The target was a GAF domain-containing protein from Rotaria, possibly a single domain of it: MELSNQSFIKTIFDSHDTTLEQILNRVVQRVGEILNVDRCFIGVRDPLKERCLVAFVWGRPNFKSNEFSQANWVEEESFVDDDPLYKVALACQSSIYIEDVETTSPEILNRDFESRFCGHRAFIHGHIVQDGVLWGTLEPCVFDHPRQWTEDEHIFIETLLPLLANYVKEYVTKLQIGES

The starting binder was a nanobody, numbered here sequentially along its chain rather than by an antibody scheme: QVQLQESGGGLVQAGGSLRLSCAASGHTSIIKTMGWFRQAPGKEREFVGAIRLKSGSTSYADSVKDRFTISRDNAKNTVYLEMNNLKPEDTAVYYCAAGIYGTLENLTAKTFDYWGQGTQVTVSS

Folding the sequences together gives this model.
Amino acid sequence: MELSNQSFIKTIFDSHDTTLEQILNRVVQRVGEILNVDRCFIGVRDPLKERCLVAFVWGRPNFKSNEFSQANWVEEESFVDDDPLYKVALACQSSIYIEDVETTSPEILNRDFESRFCGHRAFIHGHIVQDGVLWGTLEPCVFDHPRQWTEDEHIFIETLLPLLANYVKEYVTKLQIGES
Amino acid sequence: QVQLQESGGGLVQAGGSLRLSCAASGHTSIIKTMGWFRQAPGKEREFVGAIRLKSGSTSYADSVKDRFTISRDNAKNTVYLEMNNLKPEDTAVYYCAAGIYGTLENLTAKTFDYWGQGTQVTVSS
Repeated sequence: MELSNQSFIKTIFDSHDTTLEQILNRVVQRVGEILNVDRCFIGVRDPLKERCLVAFVWGRPNFKSNEFSQANWVEEESFVDDDPLYKVALACQSSIYIEDVETTSPEILNRDFESRFCGHRAFIHGHIVQDGVLWGTLEPCVFDHPRQWTEDEHIFIETLLPLLANYVKEYVTKLQIGES
Repeated sequence: QVQLQESGGGLVQAGGSLRLSCAASGHTSIIKTMGWFRQAPGKEREFVGAIRLKSGSTSYADSVKDRFTISRDNAKNTVYLEMNNLKPEDTAVYYCAAGIYGTLENLTAKTFDYWGQGTQVTVSS
């Protein structure tokens, strides 16, 4: 598998897509397909207003969790104290790879919160950070079973995240200008 | 430890309006959200809407978004559901719910911790 190949990873961005939205929708699709997961999404963050939005979502064919019909901005204050993963992301610390929600330490995640609001069994909490600022998260998710994330998959995600940061930051900036 | 009491249900003609109340008592300081669900005969309980008590932010199911309004009176530990332009398909038992988490995203029955006994709303054609 060529997951660690930087030229291959960059081809995810080198497509016929011409808008930020098209590019970012392609990213969630390609990551979801490459990792063979059930769902993949990008949450974007407005650091000025301290709010986030699930902006780009892909679900594999036949996955029933296509209920993100319309996402809204969520104030971080409403959930951050209940979500240790998001606190780590806000601190711009390393991405977190969860192989099994049911066996992960409560210091790493709030199992009750994850079970009630998310429902995934394994996932990656990928941190899209640029210059000490969190701009978003990339979250491929598996629902029905634990999932071991291989060394090549770690390298793939860690190489992809910095490349993604400029696109996500530009997208959030575009939304902020549109609100003025 | 938290008790919820609904009131205001009844019979109303289609196109009419009705206001439900839900009073919370007991250890209410742990509650961050309150909301409404409904259940028609033979159907699963469905989300109607919710409010974050601290900020007043609201979230609604698409089916009621332009017709129903949730508000709060923190001094009375009470939330309200104002239902306008009622339709026969709004007929259901309406349940008040309260939760210990503050987020208004991905709300389902299992994201709430406390439930009222329900109040019947019947909309005649």

The site on the target comprised a helical stretch bearing Glu77, Ser78, Phe79 and Asp82, another bearing Asp112, Phe113, Ser115, Arg116 and Phe117, the strand residue Val54, and loop residues including Phe68, Val74 and Glu75. The binder initially engaged it through Lys32 in CDR1, Arg52 and Lys54 in CDR2, and much of CDR3. All structures and binding changes described here came from computation, not measurement. Each candidate was made from, and compared with, the best design so far.

The candidate Thr103Ser/Lys110Asn was predicted to diminish binding sharply. In CDR3, Thr103 had rested against target Phe113 and Phe117 and formed a backbone hydrogen bond with Ser78, while Lys110 had only grazed target Arg116. No reliable binding arrangement emerged. Serine lacks threonine's methyl group, which may have mattered beside the aromatic rings, but the swaps were not separated.

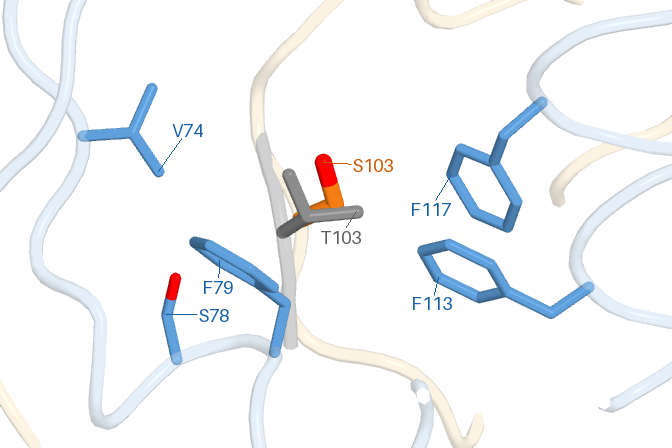
Binder Thr103Ser overlaid on the earlier pose near target Phe113 and Phe117, with the old side chain gray, the new one orange and target residues blue. These views use one predicted model apiece and draw its polar contacts as dashes; some don't hold up in repeat predictions, and the text doesn't count them.

Tyr101Phe/Asp113Gly also ranked far lower. The binder's Tyr101 had lain against target Asp82, Asp112, Phe113 and Phe117 and hydrogen-bonded to Asp112, and its Asp113 had formed a salt bridge with target Arg116. The swaps removed the hydroxyl and the carboxylate from these CDR3 positions, and either loss could explain why the complex became uncertain.

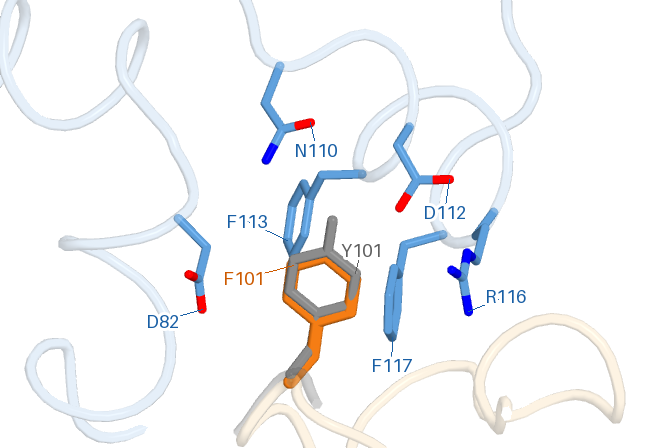
Binder Tyr101Phe overlaid on the earlier pose, with target Asp82, Asp112, Phe113 and Phe117.

The calculation favored Ser55Asn/Ile100Lys. Neither original residue had made a steady target contact. In CDR2, Asn55 now brushed target Glu75, while Lys100 in CDR3 formed a salt bridge with target Asp112, despite lying near the like charge of Arg116. The new charge pair was the likelier source of the gain, though untested alone. Both swaps were carried forward.

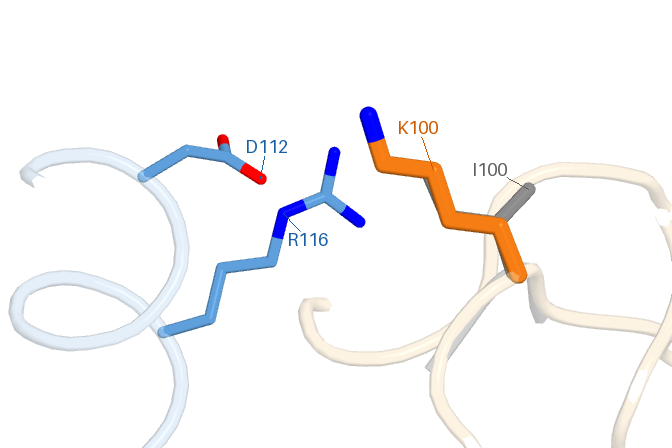
Binder Ile100Lys with target Asp112 and Arg116.

Gly102Thr ranked lower. Glycine at this CDR3 position had barely reached target Ser78, whereas threonine hydrogen-bonded to its backbone. However, binder Lys32 lost its salt bridge with target Asp82, and binder Arg52 lost both its salt bridge with Glu77 and its packing on Ser78. The added bulk probably displaced the neighboring loops.

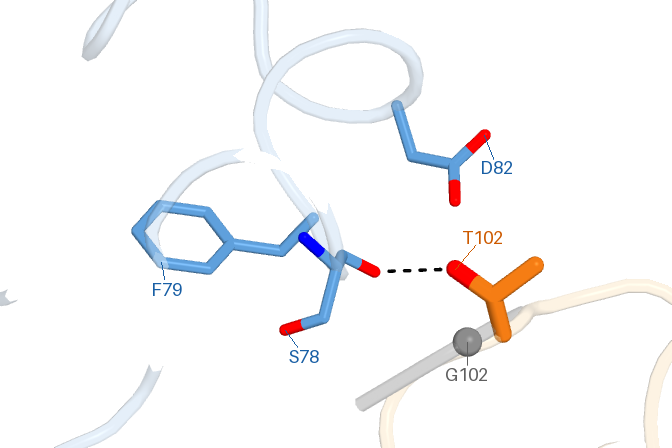
Binder Gly102Thr with target Ser78, Phe79 and Asp82.

Asn55Tyr was disfavored by the calculation. In place of asparagine's light touch on target Glu75, tyrosine lay against target Glu77 and hydrogen-bonded to it. These added contacts did not explain the decline.

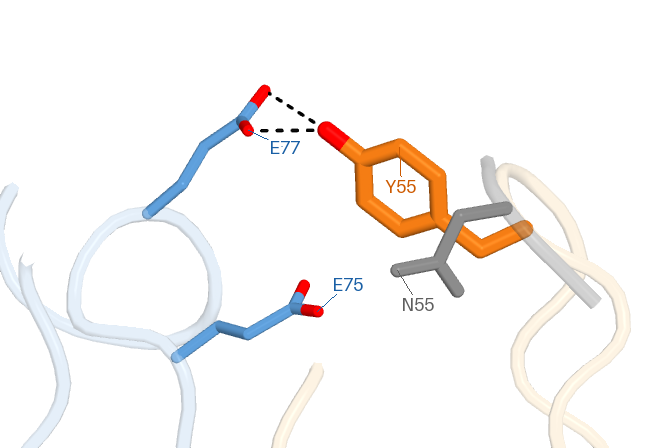
Binder Asn55Tyr with target Glu75 and Glu77.

For Arg52Gly/Asn55Thr/Thr111Leu, predicted binding fell steeply. Binder Arg52 had paired with target Glu77 and packed on Ser78, Asn55 had skimmed Glu75, and Thr111 in CDR3 had sat against target Arg116 and Phe117. The candidate could not be placed with confidence. Removing a positive charge from an acidic patch was one plausible cause, and crowding by leucine another.

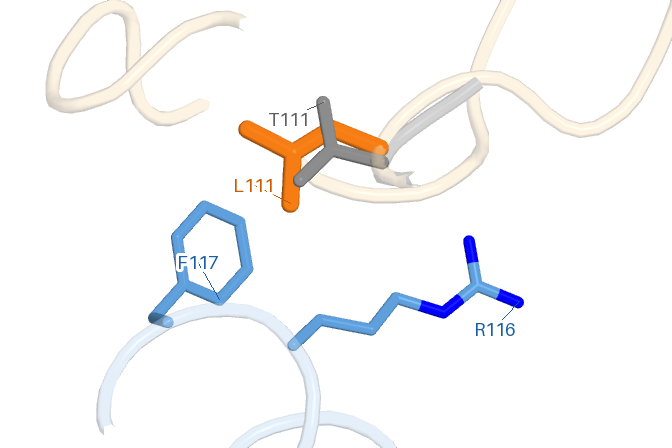
Binder Thr111Leu with target Arg116 and Phe117.

Tyr101Leu on its own ranked far lower. Tyrosine had packed against target Asp82, Phe113 and Phe117 while hydrogen-bonding to Asp112, and with leucine no dependable complex was obtained. Hydrophobicity alone therefore seemed insufficient at a position where a flat ring with a polar tip could serve both aromatic and acidic neighbors.

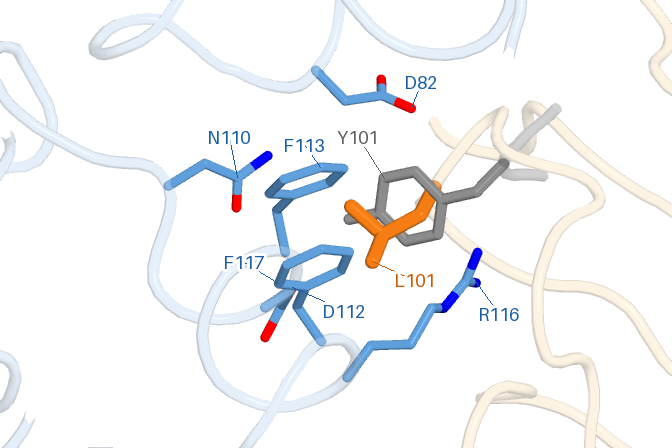
Binder Tyr101Leu with target Asp82, Asp112, Phe113 and Phe117.

The single swap Lys32Glu was strongly disfavored. The CDR1 lysine had formed a salt bridge with target Asp82, and reversing its charge left the binder's placement unresolved. Repulsion between the glutamate and Asp82 probably added to the cost of losing the pair.

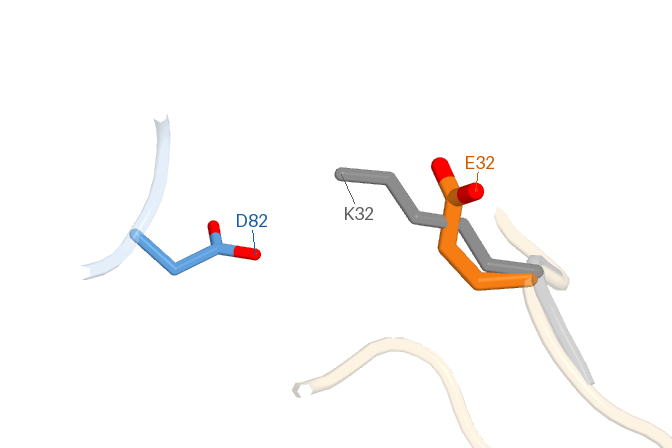
Binder Lys32Glu overlaid on the earlier pose, with target Asp82.

Tyr101Ser/Lys110Asp/Phe112Leu was predicted to diminish binding greatly. Serine was too short to replace the binder tyrosine's reach across target Asp82, Asp112, Phe113 and Phe117. Binder Lys110 had packed on target Arg116, which binder Phe112 had touched lightly. No convincing arrangement remained, consistent with the earlier losses of Tyr101, although the other swaps may have contributed.

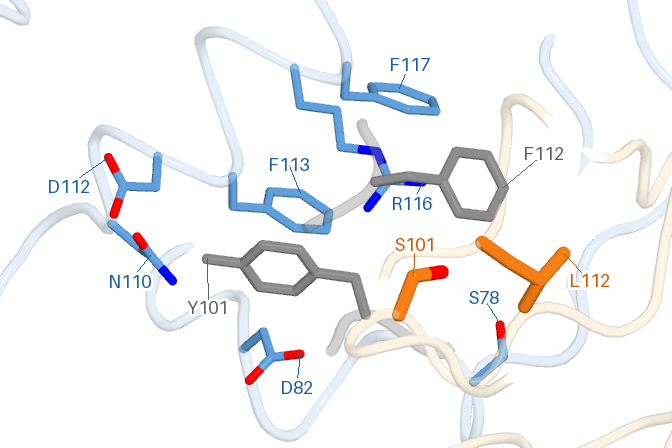
Binder Tyr101Ser/Phe112Leu with target Asp112, Phe113, Arg116 and Phe117.

The calculation ranked Asn55Leu/Glu105Leu/Lys110Tyr much lower. In CDR3, Leu105 kept the glutamate's packing on target Val74 and added Phe68, while Tyr110 stayed on target Arg116 and hydrogen-bonded to Ser115. Leu55 grazed target Glu77 instead of Glu75, and binder Arg52 lost its salt bridge with Glu77. That loss may have outweighed the new contacts, but no single swap could be blamed.

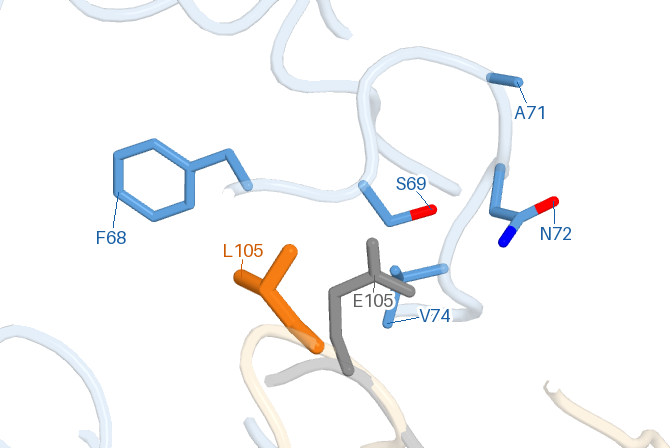
Binder Glu105Leu with target Phe68, Asn72 and Val74.

Lys32Pro/Asn55Arg/Asn106Arg was heavily disfavored. Arg106 in CDR3 turned marginal contacts into packing on target Phe68 and Phe117, with a hydrogen bond to the Phe117 backbone. Arg55 formed a salt bridge with target Glu77, but binder Lys54 lost its own, so one pairing merely replaced another. Pro32 gave up the salt bridge with target Asp82 and may also have distorted CDR1.

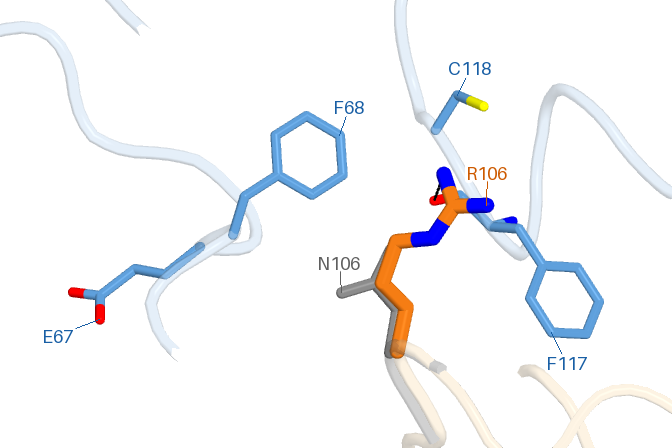
Binder Asn106Arg with target Glu67, Phe68 and Phe117.

A large drop in predicted binding followed Tyr101Glu/Leu107Phe. Glutamate replaced the binder's aromatic ring with a negative charge where target Asp82 and Asp112 would be expected to repel it. Leu107 in CDR3 had only just reached target Phe117, and the effect of enlarging it could not be judged because the modelled complex was unreliable.

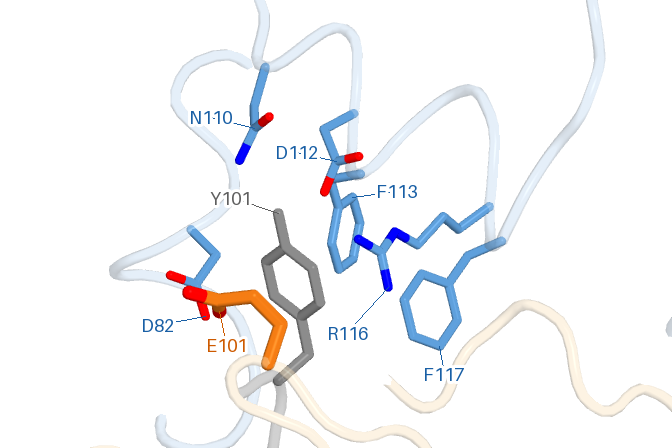
Binder Tyr101Glu overlaid on the earlier pose, with target Asp82, Asp112, Phe113 and Phe117.

Tyr101His/Glu105Ile/Asp113Gln ranked far below the best design so far. Histidine kept a ring but had less reach than tyrosine toward target Asp112. Glutamine removed the charge that had paired with target Arg116, and isoleucine replaced a side chain resting on target Val74. The binder found no well-defined position, and the cause could not be assigned.

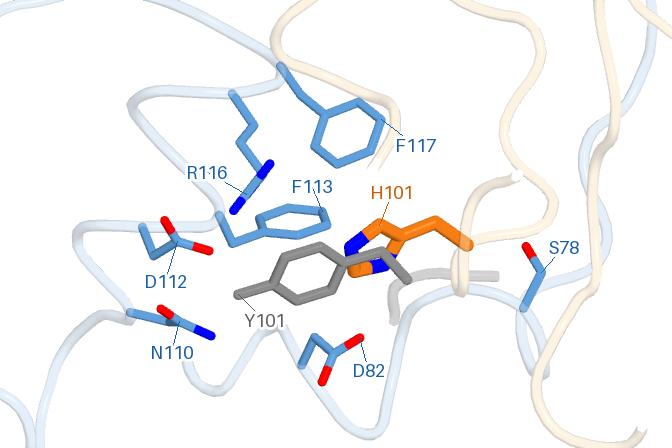
Binder Tyr101His with target Asp82, Asp112, Phe113 and Phe117.

The calculation strongly disfavored Arg52Thr/Asn55Tyr/Asp113Glu. Threonine could not reproduce the binder arginine's salt bridge with target Glu77, and Tyr55 had already ranked lower alone. Glu113 preserved the charge that had faced target Arg116 but lengthened the side chain. With no trustworthy complex, it remained unclear whether that extra length was tolerated.

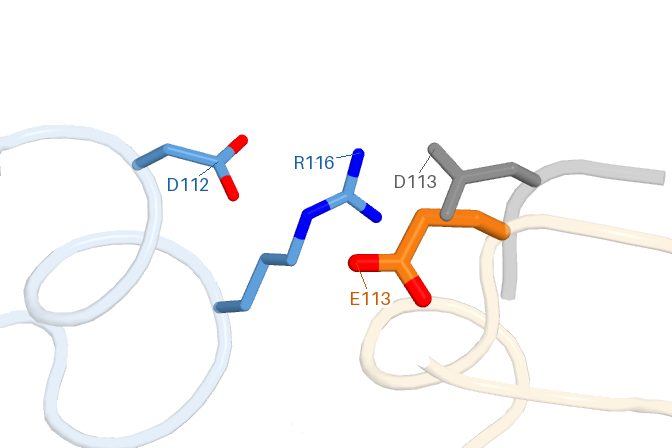
Binder Asp113Glu with target Asp112 and Arg116.

Thr103Leu was predicted to boost binding substantially. In the best design so far, Thr103 had packed only on target Phe117, whereas leucine reached Val74, Phe79, Phe113 and Phe117. Binder Arg52 also gained a salt bridge with target Glu75, and binder Tyr101 settled against Arg116. The larger nonpolar side chain apparently filled a hydrophobic pocket that threonine had left partly empty. The swap was retained.

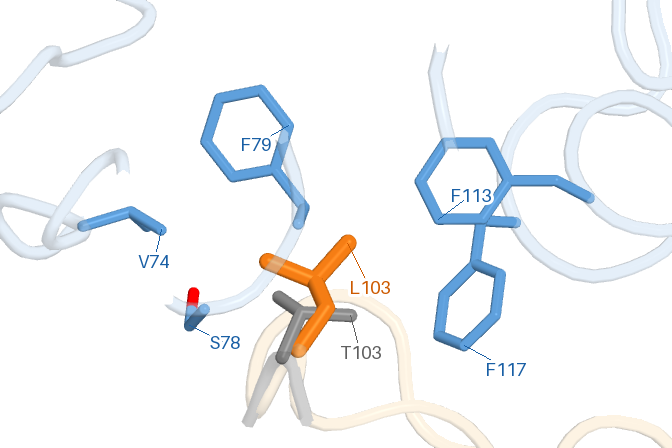
Binder Thr103Leu with target Val74, Phe79, Phe113 and Phe117.

Leu53Arg/Glu105Phe/Ala109Glu ranked lower. Binder positions 53 and 109 made no steady target contact before or after. Phe105 gave up the glutamate's hydrogen bond to target Asn72, kept Val74, and added Val54 and Phe68. Binder Ser57 gained a hydrogen bond to target Glu75. However, Leu103 lost target Val74, Phe79 and Phe113, and binder Leu104 took over the phenylalanine contacts, suggesting that CDR3 had shifted to a poorer fit.

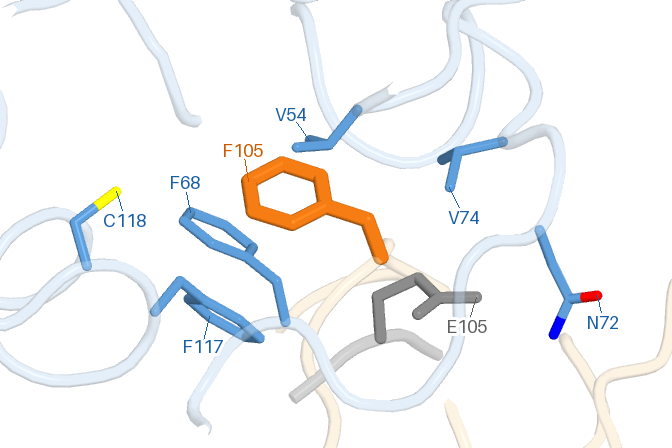
Binder Glu105Phe with target Val54, Phe68, Asn72 and Val74.

Thr108Ser left predicted binding essentially unchanged. Neither side chain at this CDR3 position made a steady contact with the target, so the methyl group appeared to matter little. The swap was not kept.

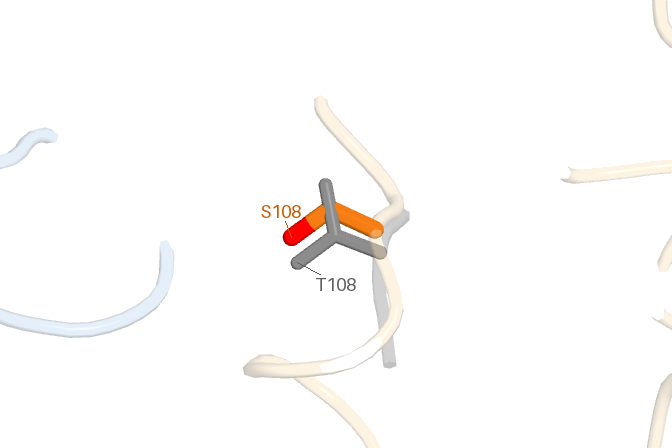
Binder Thr108Ser, with no target residue close enough to be drawn.

Leu104Ile/Glu105Phe/Thr108Ser was favored by the calculation and became the best design so far. Ile104 lightly touched target Val74, where leucine had made no steady contact, and Ser108 stayed clear of the target. Phe105 traded the glutamate's contacts with target Asn72 and Val74 for packing on Val54 and Phe68. This time Leu103 remained in its pocket, although binder Lys32 lost its salt bridge with target Asp82. Since Thr108Ser alone had been neutral, the gain probably arose at position 104, 105 or both.

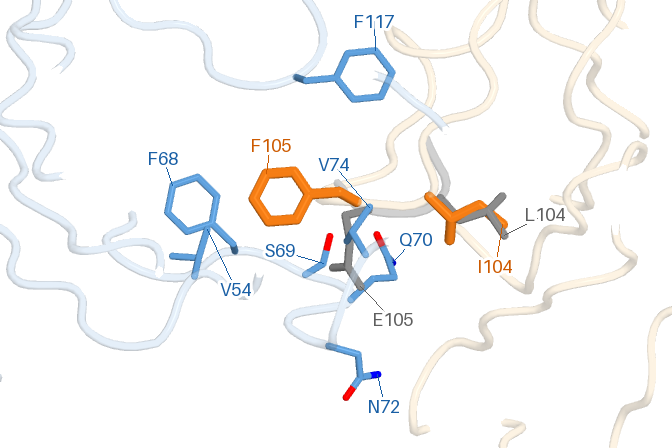
Binder Leu104Ile/Glu105Phe with target Val54, Phe68, Asn72 and Val74.

The best design overall carried Ser55Asn/Ile100Lys/Thr103Leu/Leu104Ile/Glu105Phe/Thr108Ser, had a confidently predicted interface, and ranked far higher than the start: QVQLQESGGGLVQAGGSLRLSCAASGHTSIIKTMGWFRQAPGKEREFVGAIRLKNGSTSYADSVKDRFTISRDNAKNTVYLEMNNLKPEDTAVYYCAAGKYGLIFNLSAKTFDYWGQGTQVTVSS

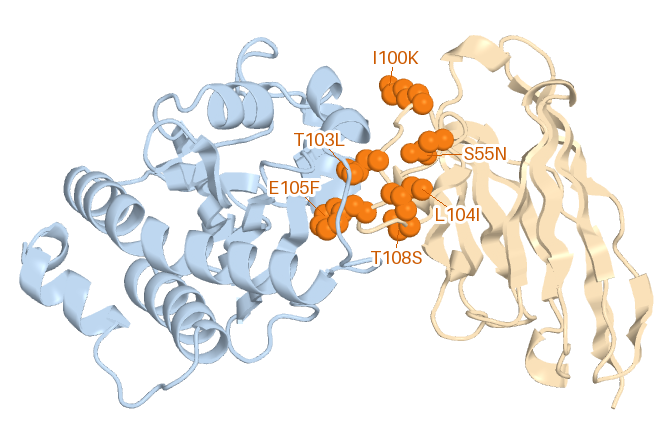
The final complex, with the target pale blue, the binder pale orange and side chains that differ from the start as orange spheres.

The predictions favored a nonpolar CDR3 core bordered by complementary charges. The clearest evidence supported leucine at binder position 103, among target Val74, Phe79, Phe113 and Phe117, and tyrosine at 101, packing on the same surface while hydrogen-bonding to target Asp112. Phenylalanine at 105 covered target Val54 and Phe68, but ranked higher only alongside Ile104 and with Leu103 still seated.

Around this core, the favored design paired binder Arg52, Lys54 and Lys100 with target Glu75, Glu77 and Asp112, respectively, and binder Asp113 with target Arg116. Binder Asn55 hydrogen-bonded to target Glu75, Asn106 to the Phe117 backbone, and Lys110 to the Ser115 backbone, while Thr111 packed on Arg116 and Phe117. These supporting roles were inferred mostly from contacts and combined swaps.

The calculation disfavored every candidate that replaced Tyr101 or Arg52, as well as added bulk at Gly102 and tyrosine at 55. It also disfavored an acidic residue at binder position 32 near target Asp82, even though the salt bridge there proved dispensable. Added contacts were generally not rewarded when they came at the expense of the hydrophobic pocket or the CDR2 charge pairs.